# Shaping a minibinder against Vibrio Blc

The binder covers a patch of the Vibrio outer membrane lipoprotein Blc where a loop carrying a proline and two aromatic residues lies beside strands rich in charged side chains. The binder is a 93-residue helical miniprotein. All structures and binding effects here come from computational prediction, so they are plausible estimates rather than measurements.

Target sequence: MRQLNQFLVACFLSALALGCSSISQYLMPVEKFDIAAYMGTWYEVARSDSRYAQGLTHTRTQFVVDQDGDIRVINSGWSDESQQWKEAIGKVRLGEDQTVGQLHVSFSGPFYDRYVVFYLEPDYSTALVTGDNDQFWLLSRTSHLPDYKMNKYLRIAEQAGFKSEQLVFPFEETEQPYRTN

Starting design: SLAAVSDEDRELLMRLYEKMVEVSKAQGLEIATDEDLEEQRRYLEDPANFEESVQLGVEYSEKALARADPSDPGAQELRRLLDEVKRRFPDYL

At the start, binder helices 1, 2 and 3 and the loop after helix 1 gather around the target loop from S108 to Y112. Each candidate is made from, and compared with, the working design, meaning the best so far. Residues belong to the binder unless marked as the target's.

## Around the target's aromatic loop

How does V21Q+A32L+Y60V affect the starting design?

It is predicted to weaken binding greatly, and no reliable pose emerges. Y60 on helix 3 normally rests against target F111 and hydrogen-bonds to target D113, a bond valine cannot make. Loop residue A32 also meets that phenylalanine, and V21 on helix 1 grazes it, so any of these mutations could contribute.

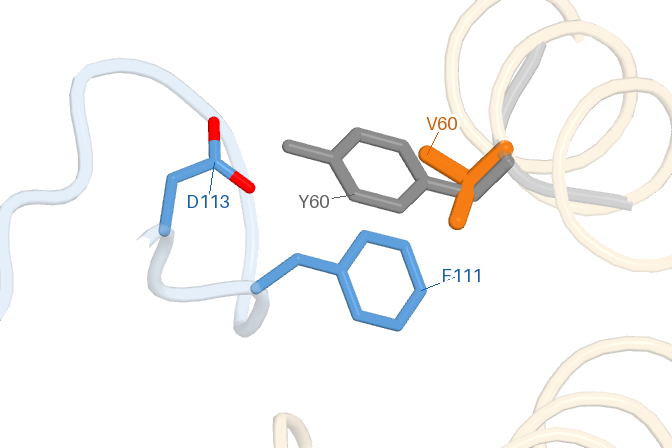
Y60V is laid onto the earlier pose beside target F111 and D113, with the old side chain gray, the new one orange and target residues blue. In every panel, a dashed line is a polar contact in that particular model; the text goes by what most predictions agree on, which may be fewer bonds.

What follows from Y17F+Q40S+Y60L?

The result is a large predicted loss, with the binder's placement uncertain. In the working design, Y17 on helix 1 covers target P110 and F111, and Q40 on helix 2 touches the same proline. Serine's shorter reach may matter, as may leucine's inability to replace the hydrogen bond from Y60.

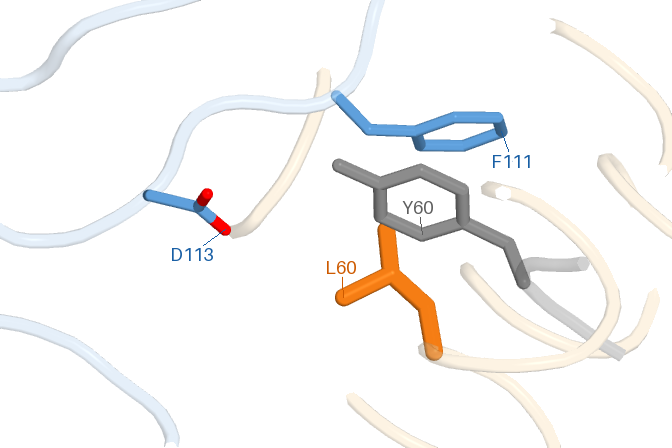
Y60L is shown with target F111 and D113.

## The charged border and neighboring helices

How does L29R+T33S+K63R compare?

It is predicted to improve binding and becomes the working design. Loop residue L29 has no stable partner, whereas R29 forms a salt bridge with target D132, despite lying near target R114. On helix 3, K63 sits near the like charge of target R51, while R63 pairs with target D113. Position 33 makes no lasting contact either way, and L56 loses target S108, so the new charge pairs are the likeliest explanation.

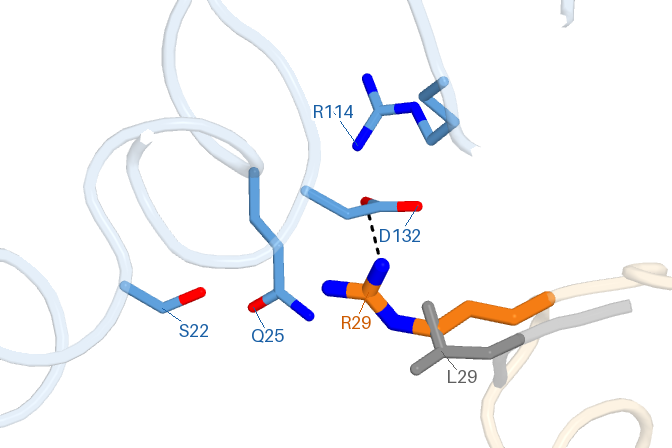
L29R appears with target S22, Q25, R114 and D132.

What does Y17M+R29N+Y60S do?

This candidate is a far poorer predicted binder, without a dependable pose. Neutral asparagine cannot keep the salt bridge to target D132, and both tyrosine rings next to target F111 disappear. The effects on charge and packing cannot be separated.

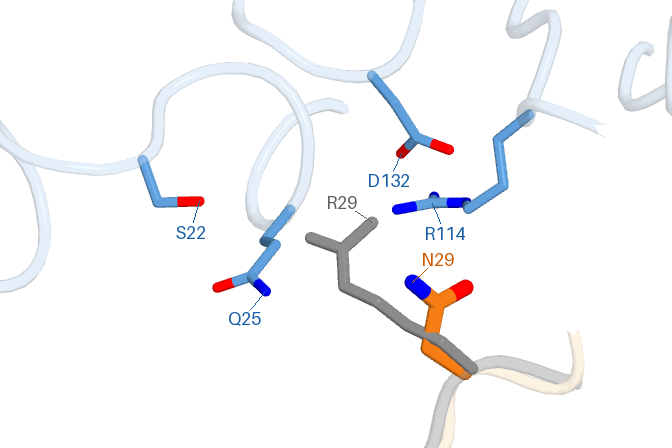
R29N is laid onto the earlier pose near target R114 and D132.

What happens with D36M+E39W on helix 2?

The pair is predicted to impair binding severely and leaves the pose unresolved. D36 forms a salt bridge with target R93, and E39 just reaches target K91. Replacing both acids with bulky, uncharged groups probably suits this basic patch poorly.

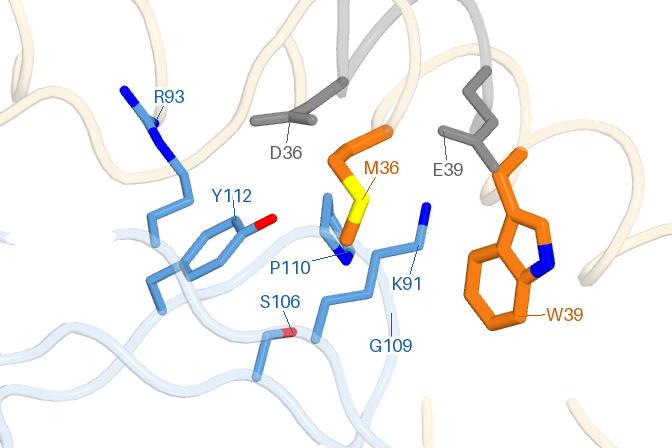
D36M+E39W is shown with target residues including K91, R93 and Y112.

How does Y17I+Q40T+E59W fare?

It brings a large predicted loss and no trustworthy pose. Two neighbors of target P110 become shorter and beta-branched, while tryptophan on helix 3 removes the acid that pairs with target R51. Either the altered packing or the missing charge could be responsible.

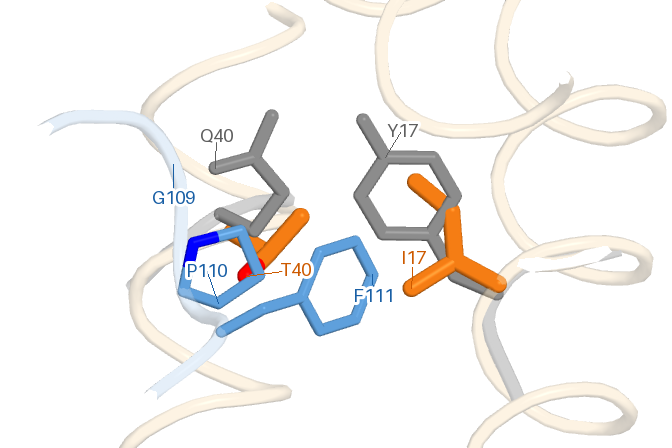
Y17I+Q40T is laid onto the earlier pose beside target G109, P110 and F111.

What is the effect of E52L+R63K on helix 3?

It is predicted to diminish binding sharply. Binder position 52 has no persistent contact before or after. K63 touches target N133 but lacks the salt bridge from R63 to target D113, and L56 trades target G109 and F111 for target S108. Positive charge alone may be insufficient here, since arginine's broad end group offers a hydrogen-bonding geometry that lysine lacks.

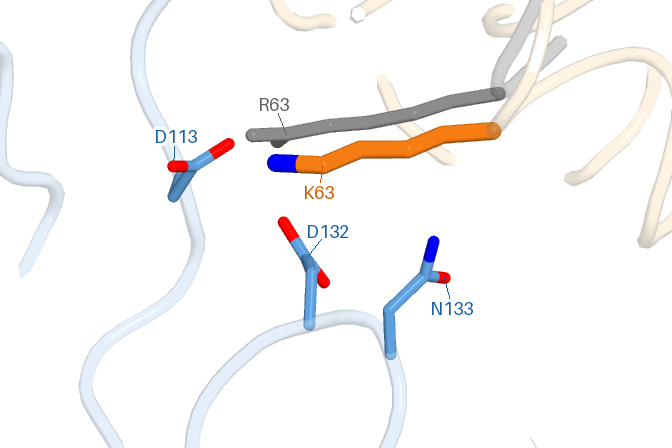
R63K appears with target D113, D132 and N133.

Where does A32L+E39D rank?

It is a much poorer predicted binder and cannot be placed reliably. A32 sits against target P110 in the working design, where leucine may be too bulky. Shortening E39 could also draw its charge away from target K91.

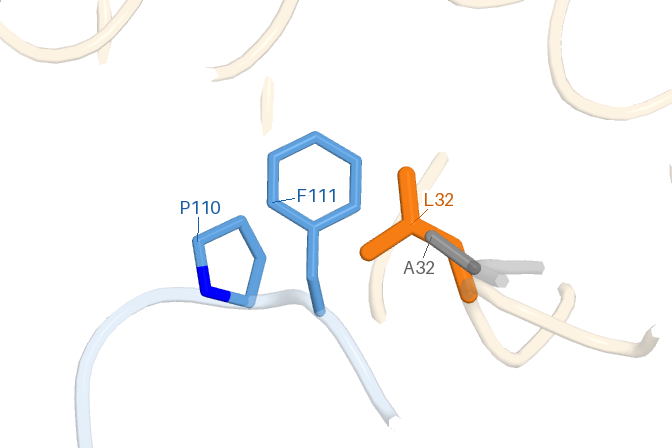
A32L is shown beside target P110 and F111.

What comes of E39L+E52A+E59R?

These mutations are predicted to weaken binding greatly, with no convincing pose. Arginine replaces the acidic partner of target R51, plausibly turning attraction into repulsion. E39 and E52 make little contact, but removing their charges may further disfavor an approach to the target's basic residues.

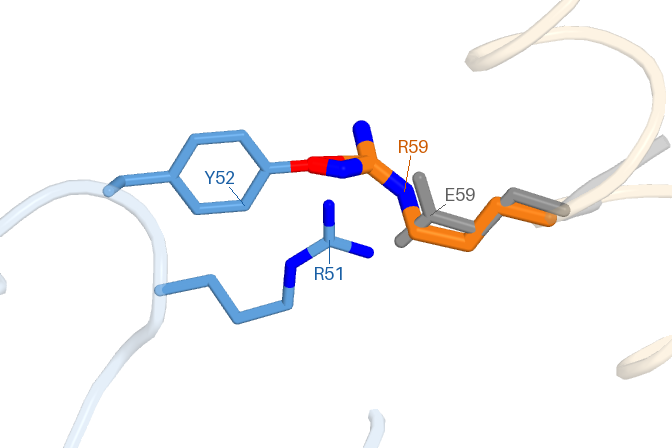
E59R appears with target R51 and Y52.

## The binder loop and the helices around it

How does I31V+A32I change matters?

A large predicted loss follows, and the pose becomes uncertain. I31 leans on target F111 and shares a backbone hydrogen bond with target Y112. Valine trims that side chain, while isoleucine at 32 may crowd target P110 and displace the neighboring backbone.

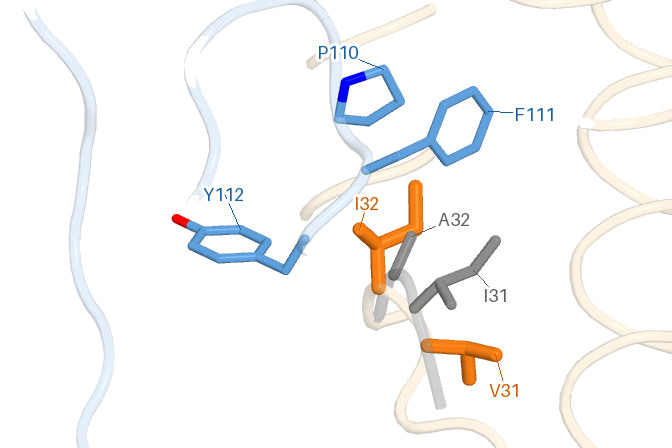
I31V+A32I is laid onto the earlier pose with target P110, F111 and Y112.

What does I31L+L56N do?

It is predicted to strengthen binding, and both mutations carry forward. L31 keeps the backbone bond to target Y112 but leaves target F111. On helix 3, N56 meets target S108 in place of target G109 and F111. Meanwhile, E59 gains contact with target Y52, and Y60 with target S108. This redistributed packing may help, though the contacts do not clearly explain the gain.

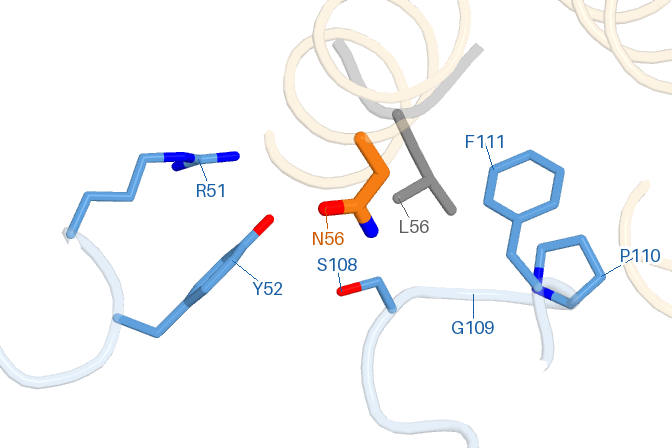
L56N is shown with target residues including Y52, S108, G109 and F111.

How does R29V+A32T compare?

It is predicted to impair binding. T32 stays against target P110 and adds a hydrogen bond to its backbone, but V29 gives up the salt bridge to target D132. The pose shifts: L31 switches its backbone bond from target Y112 to target R93, while E59 loses target Y52 and R63 loses target N133. The new contacts apparently fail to repay these losses.

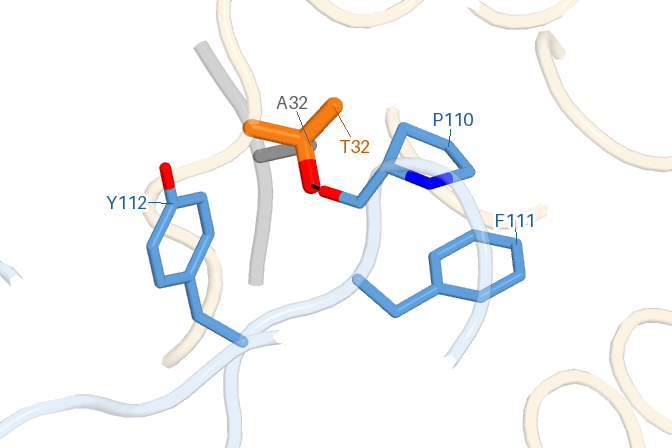
A32T appears beside target P110, F111 and Y112.

What follows from A32V+D36R?

This candidate is a far poorer predicted binder, lacking a settled pose. Reversing the charge at 36 probably sets it against its former partner, target R93. Valine also adds bulk beside target P110.

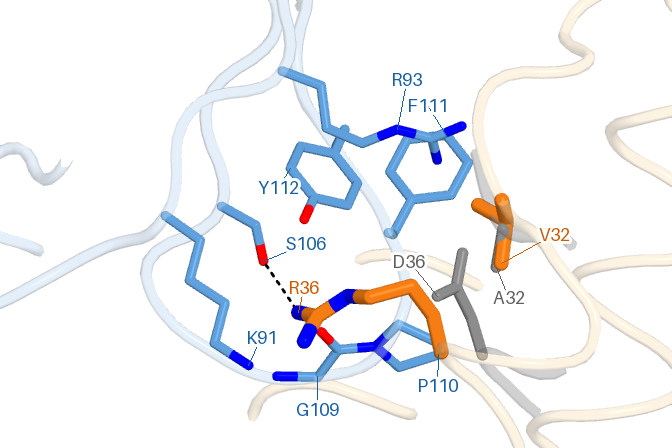
A32V+D36R is shown with target residues including K91, R93 and P110.

What happens with Y17V+E30N+N56L?

The combination is predicted to boost binding and becomes the working design. V17 still contacts target P110 and F111, so a ring appears unnecessary there. Where E30 only brushes target Y112, N30 lies against it and hydrogen-bonds to the backbone of target P110. The restored L56 brings a nonpolar surface to target F111.

The pose also shifts, bringing R29 against target R114 and moving the L31 backbone bond from target Y112 to target R93. V21 loses target F111, and E59 loses target Y52. A closer fit of the binder loop may explain the gain, but no mutation is tested alone.

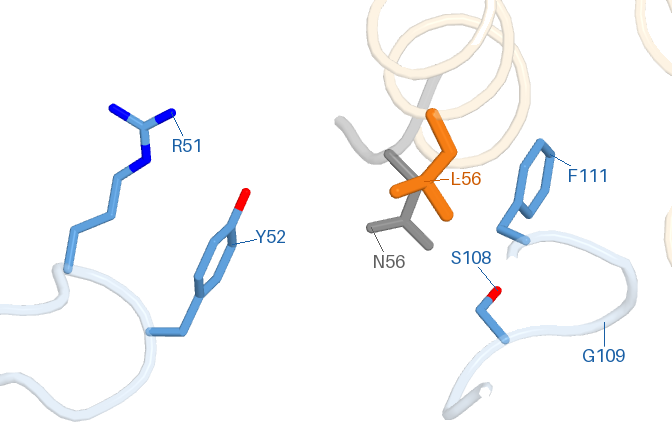
N56L appears with target residues including S108, G109 and F111.

How does V21M+A32M+S53A fare?

It produces a large predicted loss. M21 settles against target P110, but M32 gives up alanine's contacts with target P110 and Y112 and scarcely reaches target R93. N30 loses its hold on the same proline and tyrosine, and L37 leaves the proline too. On helix 3, A53 drops a faint contact with target F111. The pattern suggests that methionine at 32 disrupts the loop's fit.

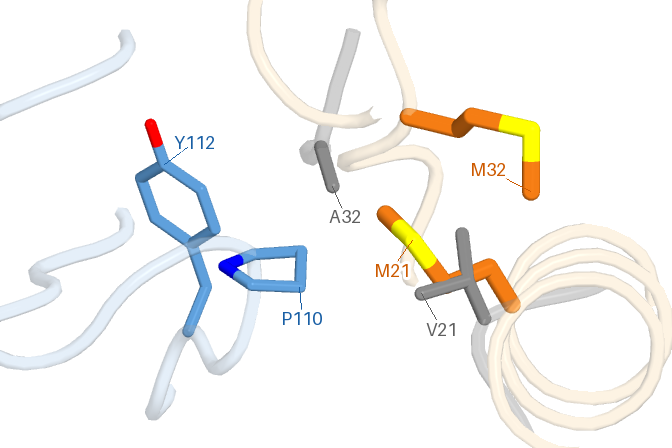
V21M+A32M is shown with target P110 and Y112.

What is the effect of D36E+L56V+R63N?

It is predicted to diminish binding greatly. D36 bridges to target K91 and R93 and hydrogen-bonds to target Y112, whereas the longer E36 merely rests on that tyrosine. N63 keeps target N133 but loses the salt bridge to target D113. V56 still reaches target F111, and in the shifted pose V17 leaves target P110. The lost charge pairs are the likeliest cause, suggesting that length matters alongside charge.

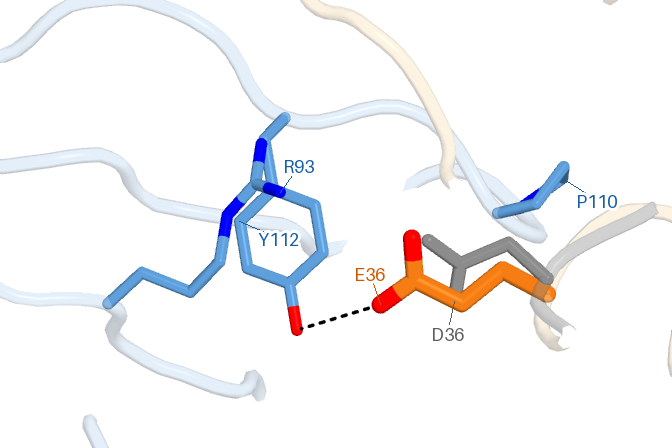
D36E appears with target R93, P110 and Y112, with the old binder laid onto the new pose.

## The whole interface

The best design is the Y17V+E30N+N56L candidate, a far better predicted binder than the start, with a confidently modelled interface. Its net mutations are Y17V+L29R+E30N+I31L+T33S+K63R.

Final design: SLAAVSDEDRELLMRLVEKMVEVSKAQGRNLASDEDLEEQRRYLEDPANFEESVQLGVEYSERALARADPSDPGAQELRRLLDEVKRRFPDYL

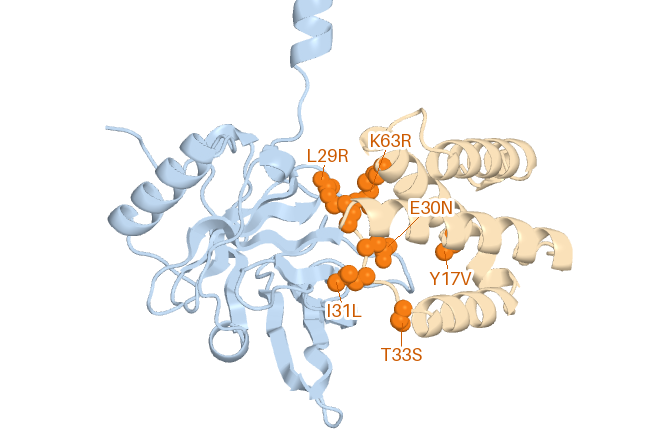
The final complex shows the target in pale blue and the binder in pale orange, with side chains that differ from the start as orange spheres.

The predictions favor nonpolar packing around target F111 from V17, M20, L56 and Y60, with Y60 also hydrogen-bonding to target D113. Target P110 is surrounded by V17, A32, L37 and Q40. In the binder loop, a small polar N30 bonds to that proline's backbone, while L31 lies against target R93 and H104.

Around this center, the predictions favor matched charges: arginines at 29 and 63 facing target D132 and D113, aspartate at 36 facing target K91 and R93, and glutamate at 39 facing target K91. They disfavor enlarging A32, replacing Y60, removing these charges or the acid at 59, and even the conservative D36E and R63K. Because every candidate combines mutations, each single-position preference remains an inference.